# Reshaping a minibinder against an AIM24 family protein

Our target is an AIM24 family protein from Streptomycetaceae: MRNGITKVLAGRRVESVSGGGRLDLTLDGPVTVRVAHEFRFAAPSFAAPAEVEHFFPALTFRPTATLLALVGRTVDSARITLAGGLELGFTGGGALSVPPHAQLAPWSVVTPDGAVCAGLPGGEVSWIEAETGPGEE

We start from a minibinder of 68 residues: MELIGAYTIVLEDPETGKEYRAYIDIYAEDPDKPYEVYANLRQNREPNEEMEEVIKEAFKRILAEAAQ

Here is the predicted structure of the unmutated complex.
């Protein structure tokens, strides 16, 4: 069984975090994670429970110092949740979570060749697999 | 009473670029009833109507999650 999102994202270093009308998390490759509506970020902290920031890029968004501290960290885990959300873990303990959305596409993963994977309205997920799978030897 | 969740809703004022922050702390009062939670909401600035609605909806979701 292939773990497609882990193979695309895990092990990549964060090169930039940018805001505006969405979050763009650019990883080496390059590979970019785009988040359109909302997300949470749990920063590593000594406090228990960990502090969780909740952002709404659709209402204009600027990365906080906590998010900018991701630059130089590596994605150490990535999964698509059962409901169609996206969850990323980072070296150093930070965690990003993107919930599914009923009406709008909440997230996508893109390369210069186009989208690889996207969360769809209603929680389904689309994959654009390369034709290099079984036909590549 | 034990603090079991700490959330900050972070919004940006489009005219000034300044941050609006709403702080939500979730407490469990009785360890034998962890689904009975208490929440506190504080804000650093007065939100506009649109921000207020987003904050209220996010607060409601966070509280419902904690009470599961």
């Amino acid at each position: 069984m292939r773990n497609g999102i882990t193979k695309v994202l895990a092990g990549r270093r964060v090169e930039s975090v940018s805001g505006g009308g969405r979050l763009d998390l650019t990883l080496d490759g390059p590979v970019t994670v785009r988040v359109a509506h909302e997300f949470r970020f749990a920063a590593p902290s000594f406090a228990a429970p960990a502090e969780v920031e909740h952002f709404f890029p659709a209402l204009t968004f600027r990365p906080t110092a906590t998010l900018l501290a991701l630059v130089g960290r590596t994605v150490d885990s990535a999964r698509i949740t059962l409901a169609g959300g996206l969850e990323l873990g980072f070296t150093g303990g930070g965690a990003l979570s993107v919930p599914p959305h009923a009406q709008l596409a909440p997230w996508s993963v893109v390369t210069p060749d186009g989208a690889v994977c996207a969360g769809l309205p209603g929680g389904e997920v689309s994959w654009i697999e390369a034709e290099t799978g079984p036909g590549e030897e | 009473m034990e603090l079991i969740g700490a959330y900050t809703i972070v919004l940006e004022d489009p005219e000034t670029g300044k941050e609006y922050r709403a702080y939500i702390d979730i407490y469990a009062e009785d360890p034998d009833k962890p689904y009975e939670v208490y929440a506190n909401l504080r804000q650093n600035r007065e939100p506009n109507e649109e921000m207020e609605e987003v904050i209220k909806e996010a607060f409601k979701r966070i509280l419902a999650e904690a009470a599961q």

Let's look at the site. The binder's first strand pairs with the target strand running from V52 to F55, through backbone hydrogen bonds to V52 and H54. Around that seam, the target offers hydrophobic side chains, including F56 and L59, and charged ones, including E38, R40, E51, E53 and R62. The binder's second strand and its helix also reach the site.

Every structure and binding outcome here is computed rather than measured. Each trial is compared with the best design so far, which we'll call the working design.

## Trial 1: A6K

We begin on the binder's first strand, where A6 rests against target E51 and shares a backbone hydrogen bond with V52. We put in lysine, and the predicted verdict is beneficial.

K6 keeps both contacts and adds a salt bridge to E51, a plausible but unproven source of the gain. A6K joins the working design.

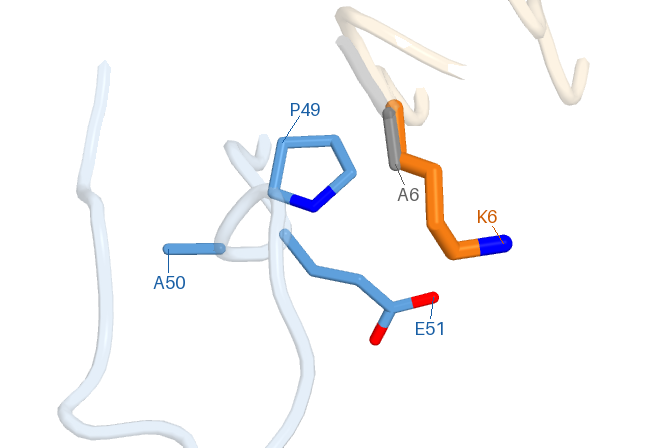
A6K, with the old side chain in gray, the new one in orange, and target P49, A50 and E51 in blue. Dashes in these pictures mark polar contacts in a single prediction; the description keeps to bonds found in a majority of the models.

## Trial 2: E12T

Farther along that strand, binder E12 lies against target R62, pairing with its charge and hydrogen bonding to its backbone. The E12T form is predicted to grip the target about as tightly.

Threonine still touches R62 but gives up both polar interactions, which suggests they bring little net benefit. We keep E12.

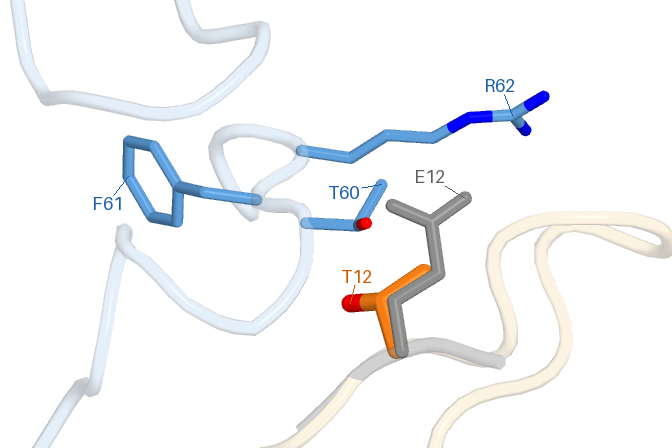
E12T beside target T60, F61 and R62.

## Trial 3: R21T

On the binder's second strand, R21 forms a salt bridge with target E53. Here's what R21T does: it sharply lowers predicted affinity.

The variant cannot be placed reliably on the target, so we have no new contacts to read. The lost charge pairing may matter, or arginine may support the binder in some other way. R21 stays.

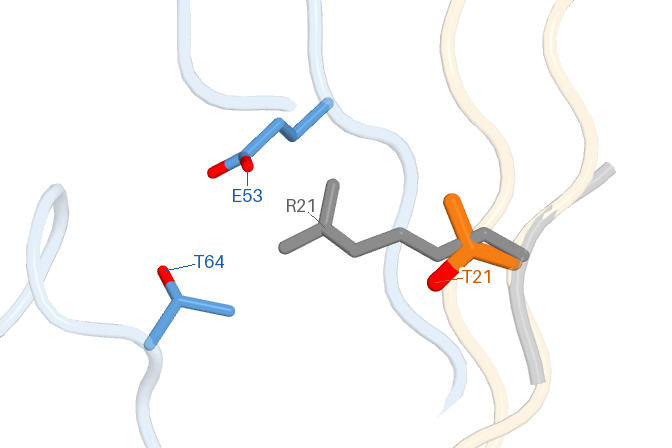
R21T laid onto the earlier design's pose, near target E53 and T64.

## Trial 4: E12L

We return to binder E12, with its polar links to target R62, and try leucine. The computed verdict on this replacement is favorable.

L12 nestles against target F61 and R62, while binder E19 picks up a salt bridge to R62. A sizeable nonpolar side chain probably suits this patch, since arginine has a hydrocarbon stem as well as a charged tip. We carry E12L forward.

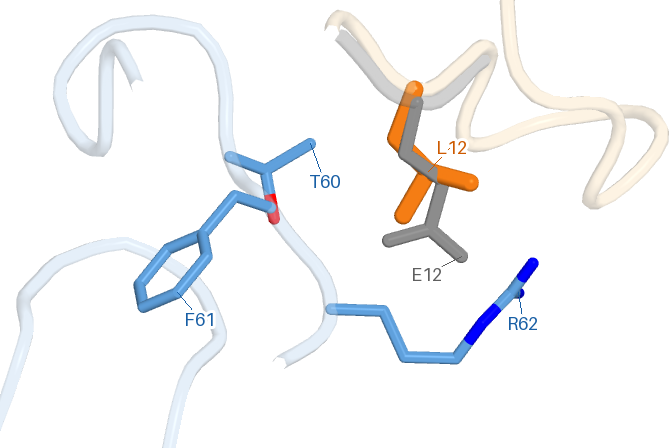
E12L beside target T60, F61 and R62.

## Trial 5: K6E and R61K

Now we make two replacements. Binder K6, against target E51 and backbone-bonded to V52, becomes glutamate. In the binder's helix, R61, salt-bridged to target E38, becomes lysine. This form is expected to hold the target far less tightly.

No trustworthy bound arrangement emerges. Glutamate may repel E51, and lysine may reach E38 less well, but we cannot separate their effects. Neither is kept.

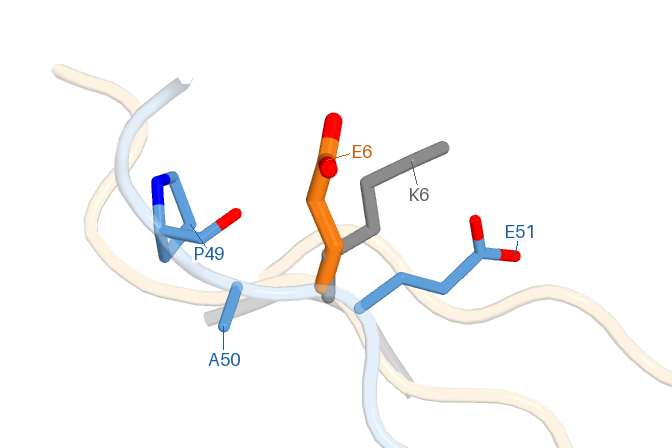
K6E laid onto the earlier design's pose, near target P49, A50 and E51.

## Trial 6: K6F

In the working design, K6 touches target E51 and pairs with the V52 backbone, though its salt bridge no longer shows. Here's what phenylalanine does there: modelled affinity falls steeply.

F6 makes the same contacts, so they don't explain the drop. Perhaps a bulky aromatic ring is a poor neighbor for the charged E51. We retain K6.

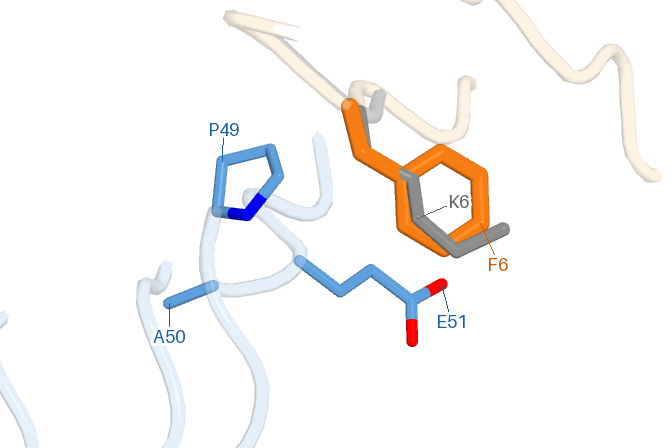
K6F beside target P49, A50 and E51.

## Trial 7: Y7H

Next door, binder Y7 leans on target V52. We assess the Y7H variant, and the prediction is a benefit.

Histidine still meets V52, and now also touches and hydrogen bonds to target H54. Binder I62, in the helix, comes against H54 too. The smaller ring, able to donate or accept a hydrogen bond, seems to allow a closer fit. Y7H enters the working design.

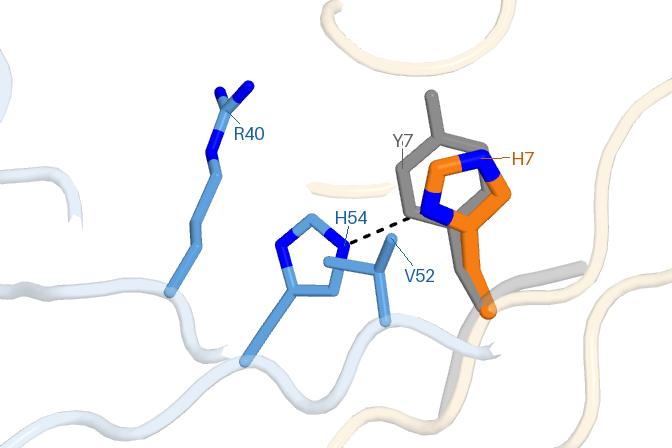
Y7H among target R40, V52 and H54.

## Trial 8: I9Q and L12I

Binder I9, which contacts target F56, becomes glutamine, while L12, against target F61 and R62, becomes isoleucine. This form has a much weaker predicted grip.

Q9 touches target H54 and F56, and I12 keeps R62 but loses F61. Placing a polar amide against an aromatic patch may be costly, or isoleucine's branching near the backbone may fit badly. Either could be responsible, and we leave both behind.

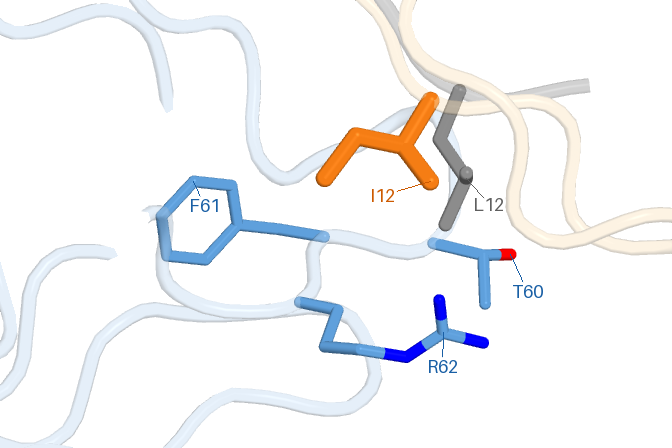
L12I beside target T60, F61 and R62.

## Trial 9: E19Q

On the second strand, binder E19 holds its salt bridge to target R62. What does E19Q do? It leaves computed affinity essentially unchanged.

The neutral amide hydrogen bonds to the backbone of R62, and binder V10 gains a contact with target T64. These may compensate, or the bridge may be worth little. E19 remains.

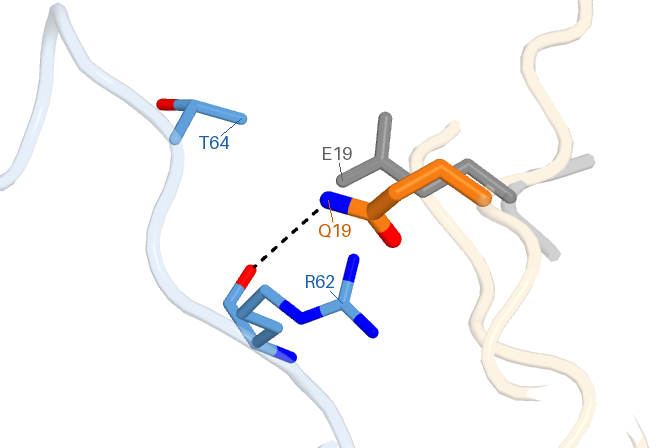
E19Q near target R62 and T64.

## Trial 10: L12F

Binder L12 sits against target F61 and R62, and we enlarge it to phenylalanine. The predicted verdict is inconsequential.

F12 retains only the R62 contact. That it matches leucine anyway suggests that nonpolar bulk against R62 counts for more than touching F61 in particular. We stay with leucine.

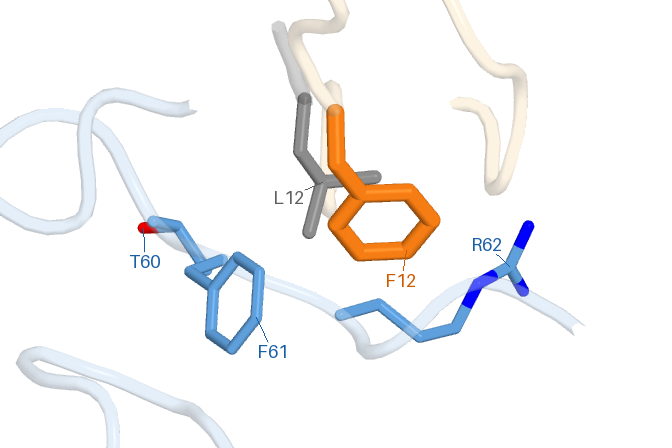
L12F beside target T60, F61 and R62.

## Trial 11: F59I

Binder F59 belongs to the helix and has no consistent contact with the target. The F59I form is modelled to hold on about as firmly.

Isoleucine finds no lasting partner on the target either, as we might expect for a position outside the interface. The working design keeps F59.

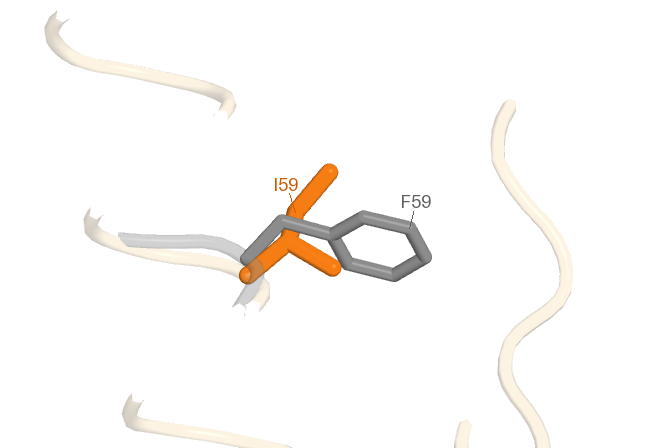
F59I, with no target residue close enough to be drawn.

## Trial 12: K6V and G17L

Binder K6, beside target E51 and paired with V52, becomes valine. Binder G17, whose backbone hydrogen bonds to target R62, becomes leucine. Here's what the pair does: it keeps predicted affinity about level.

All those contacts survive, which makes sense for bonds formed by the backbone. Position 6 may therefore manage without a positive charge, although the two replacements could be offsetting each other. Neither goes forward.

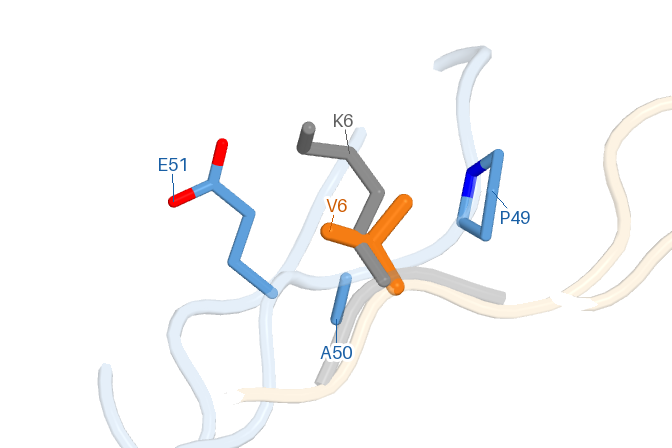
K6V beside target P49, A50 and E51.

## Trial 13: V10I and P14A

Binder V10 touches target F55 and shares a backbone hydrogen bond with H54, while P14, in a binder loop, rests on target T60. We evaluate V10I with P14A, and the computed verdict is beneficial.

I10 keeps valine's contacts and also reaches target E53, A14 stays against T60, and binder I9 now meets H54. The salt bridge from binder R21 to E53 disappears, so that pairing is apparently dispensable here. Isoleucine may fill the space better, or alanine may relax the loop. We carry both forward without knowing which helps.

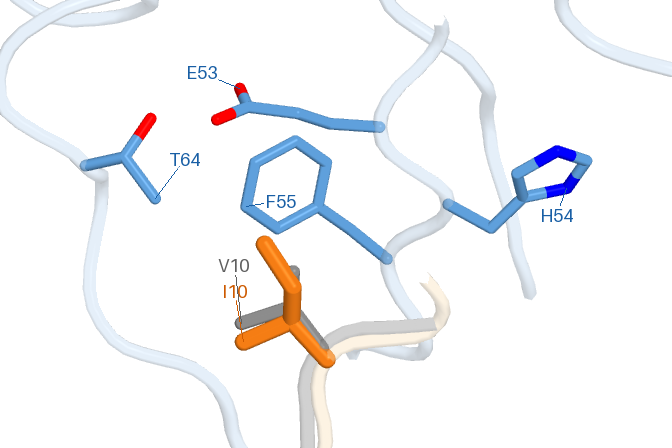
V10I among target E53, H54, F55 and T64.

## Trial 14: I10F

Binder I10 now lies against target E53 and F55, its backbone bonded to H54. The I10F form is expected to grip with much the same strength.

The ring preserves those contacts and extends to target T64, but binder G17 loses its hydrogen bond to target R62. There seems to be room for a larger hydrophobic group, with gain and loss perhaps cancelling. We keep I10.

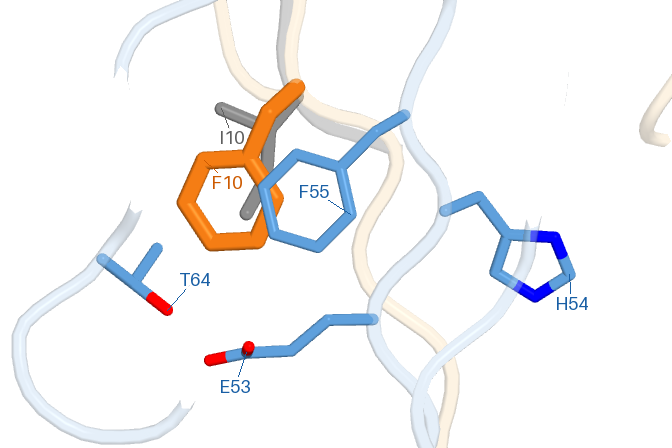
I10F among target E53, H54, F55 and T64.

## Trial 15: I10T

We take the same isoleucine, nestled against target E53 and F55, and make it threonine. Here's what I10T does: it lowers predicted affinity.

The backbone bond to target H54 holds, but both side-chain contacts go, and binder A14 parts from target T60. Threonine suits strands, as isoleucine does, so the likely trouble is its smaller, more polar surface. I10 stays.

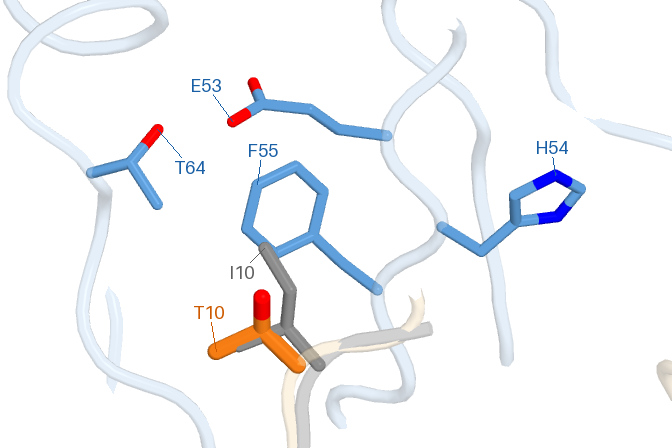
I10T among target E53, H54, F55 and T64.

## Trial 16: A14I and V54K

Binder A14, touching target T60, becomes isoleucine. In the helix, binder V54, against target F56 and L59, becomes lysine. The modelled verdict on this variant is detrimental.

Both positions keep their partners, and K54 even adds a hydrogen bond to target H37. A charge beside that hydrophobic patch may cost more than the bond repays, or isoleucine may crowd the loop. We can't tell which, and adopt neither.

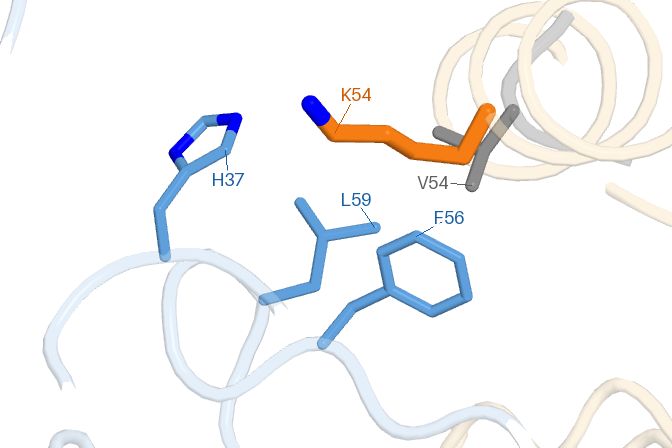
V54K near target H37, F56 and L59.

## The design with A6K, Y7H, V10I, E12L and P14A

Our best design overall carries these five replacements: MELIGKHTIILLDAETGKEYRAYIDIYAEDPDKPYEVYANLRQNREPNEEMEEVIKEAFKRILAEAAQ

It is predicted to bind far better than the starting design, and its interface is modelled with confidence.

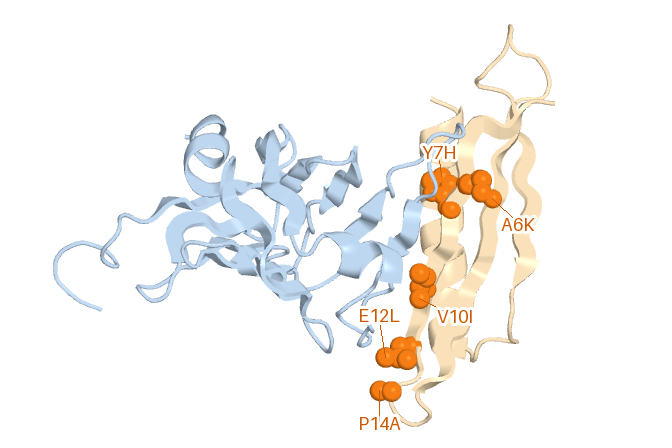
The whole final complex, with the target in pale blue, the binder in pale orange, and side chains that differ from the start as orange spheres.

So what does this target want? The predictions favor a binder strand whose positions 6, 8 and 10 pair with the backbone of target V52 and H54. Along it, they favor histidine at 7 to hydrogen bond with H54, isoleucine or phenylalanine at 10 against target E53 and F55, and leucine or phenylalanine at 12 against target R62. Lysine at 6 does better than alanine beside target E51, though its charge may be optional.

The favored design also covers target F56 and L59 with the hydrophobic binder residues I9, L11 and V54, and sets a small alanine at 14 against target T60. Binder E19, R61 and E65 meet opposite charges on target R62, E38 and R40, respectively, although glutamine serves about as well at 19.

The predictions argue against phenylalanine at binder position 6 and threonine at 10 or 21. More tentatively, since each comes paired with another replacement, they discourage an acid at 6, a polar side chain at 9 and a charge at 54. Above all, they favor keeping the strands paired and flanking that seam with well-fitted nonpolar side chains.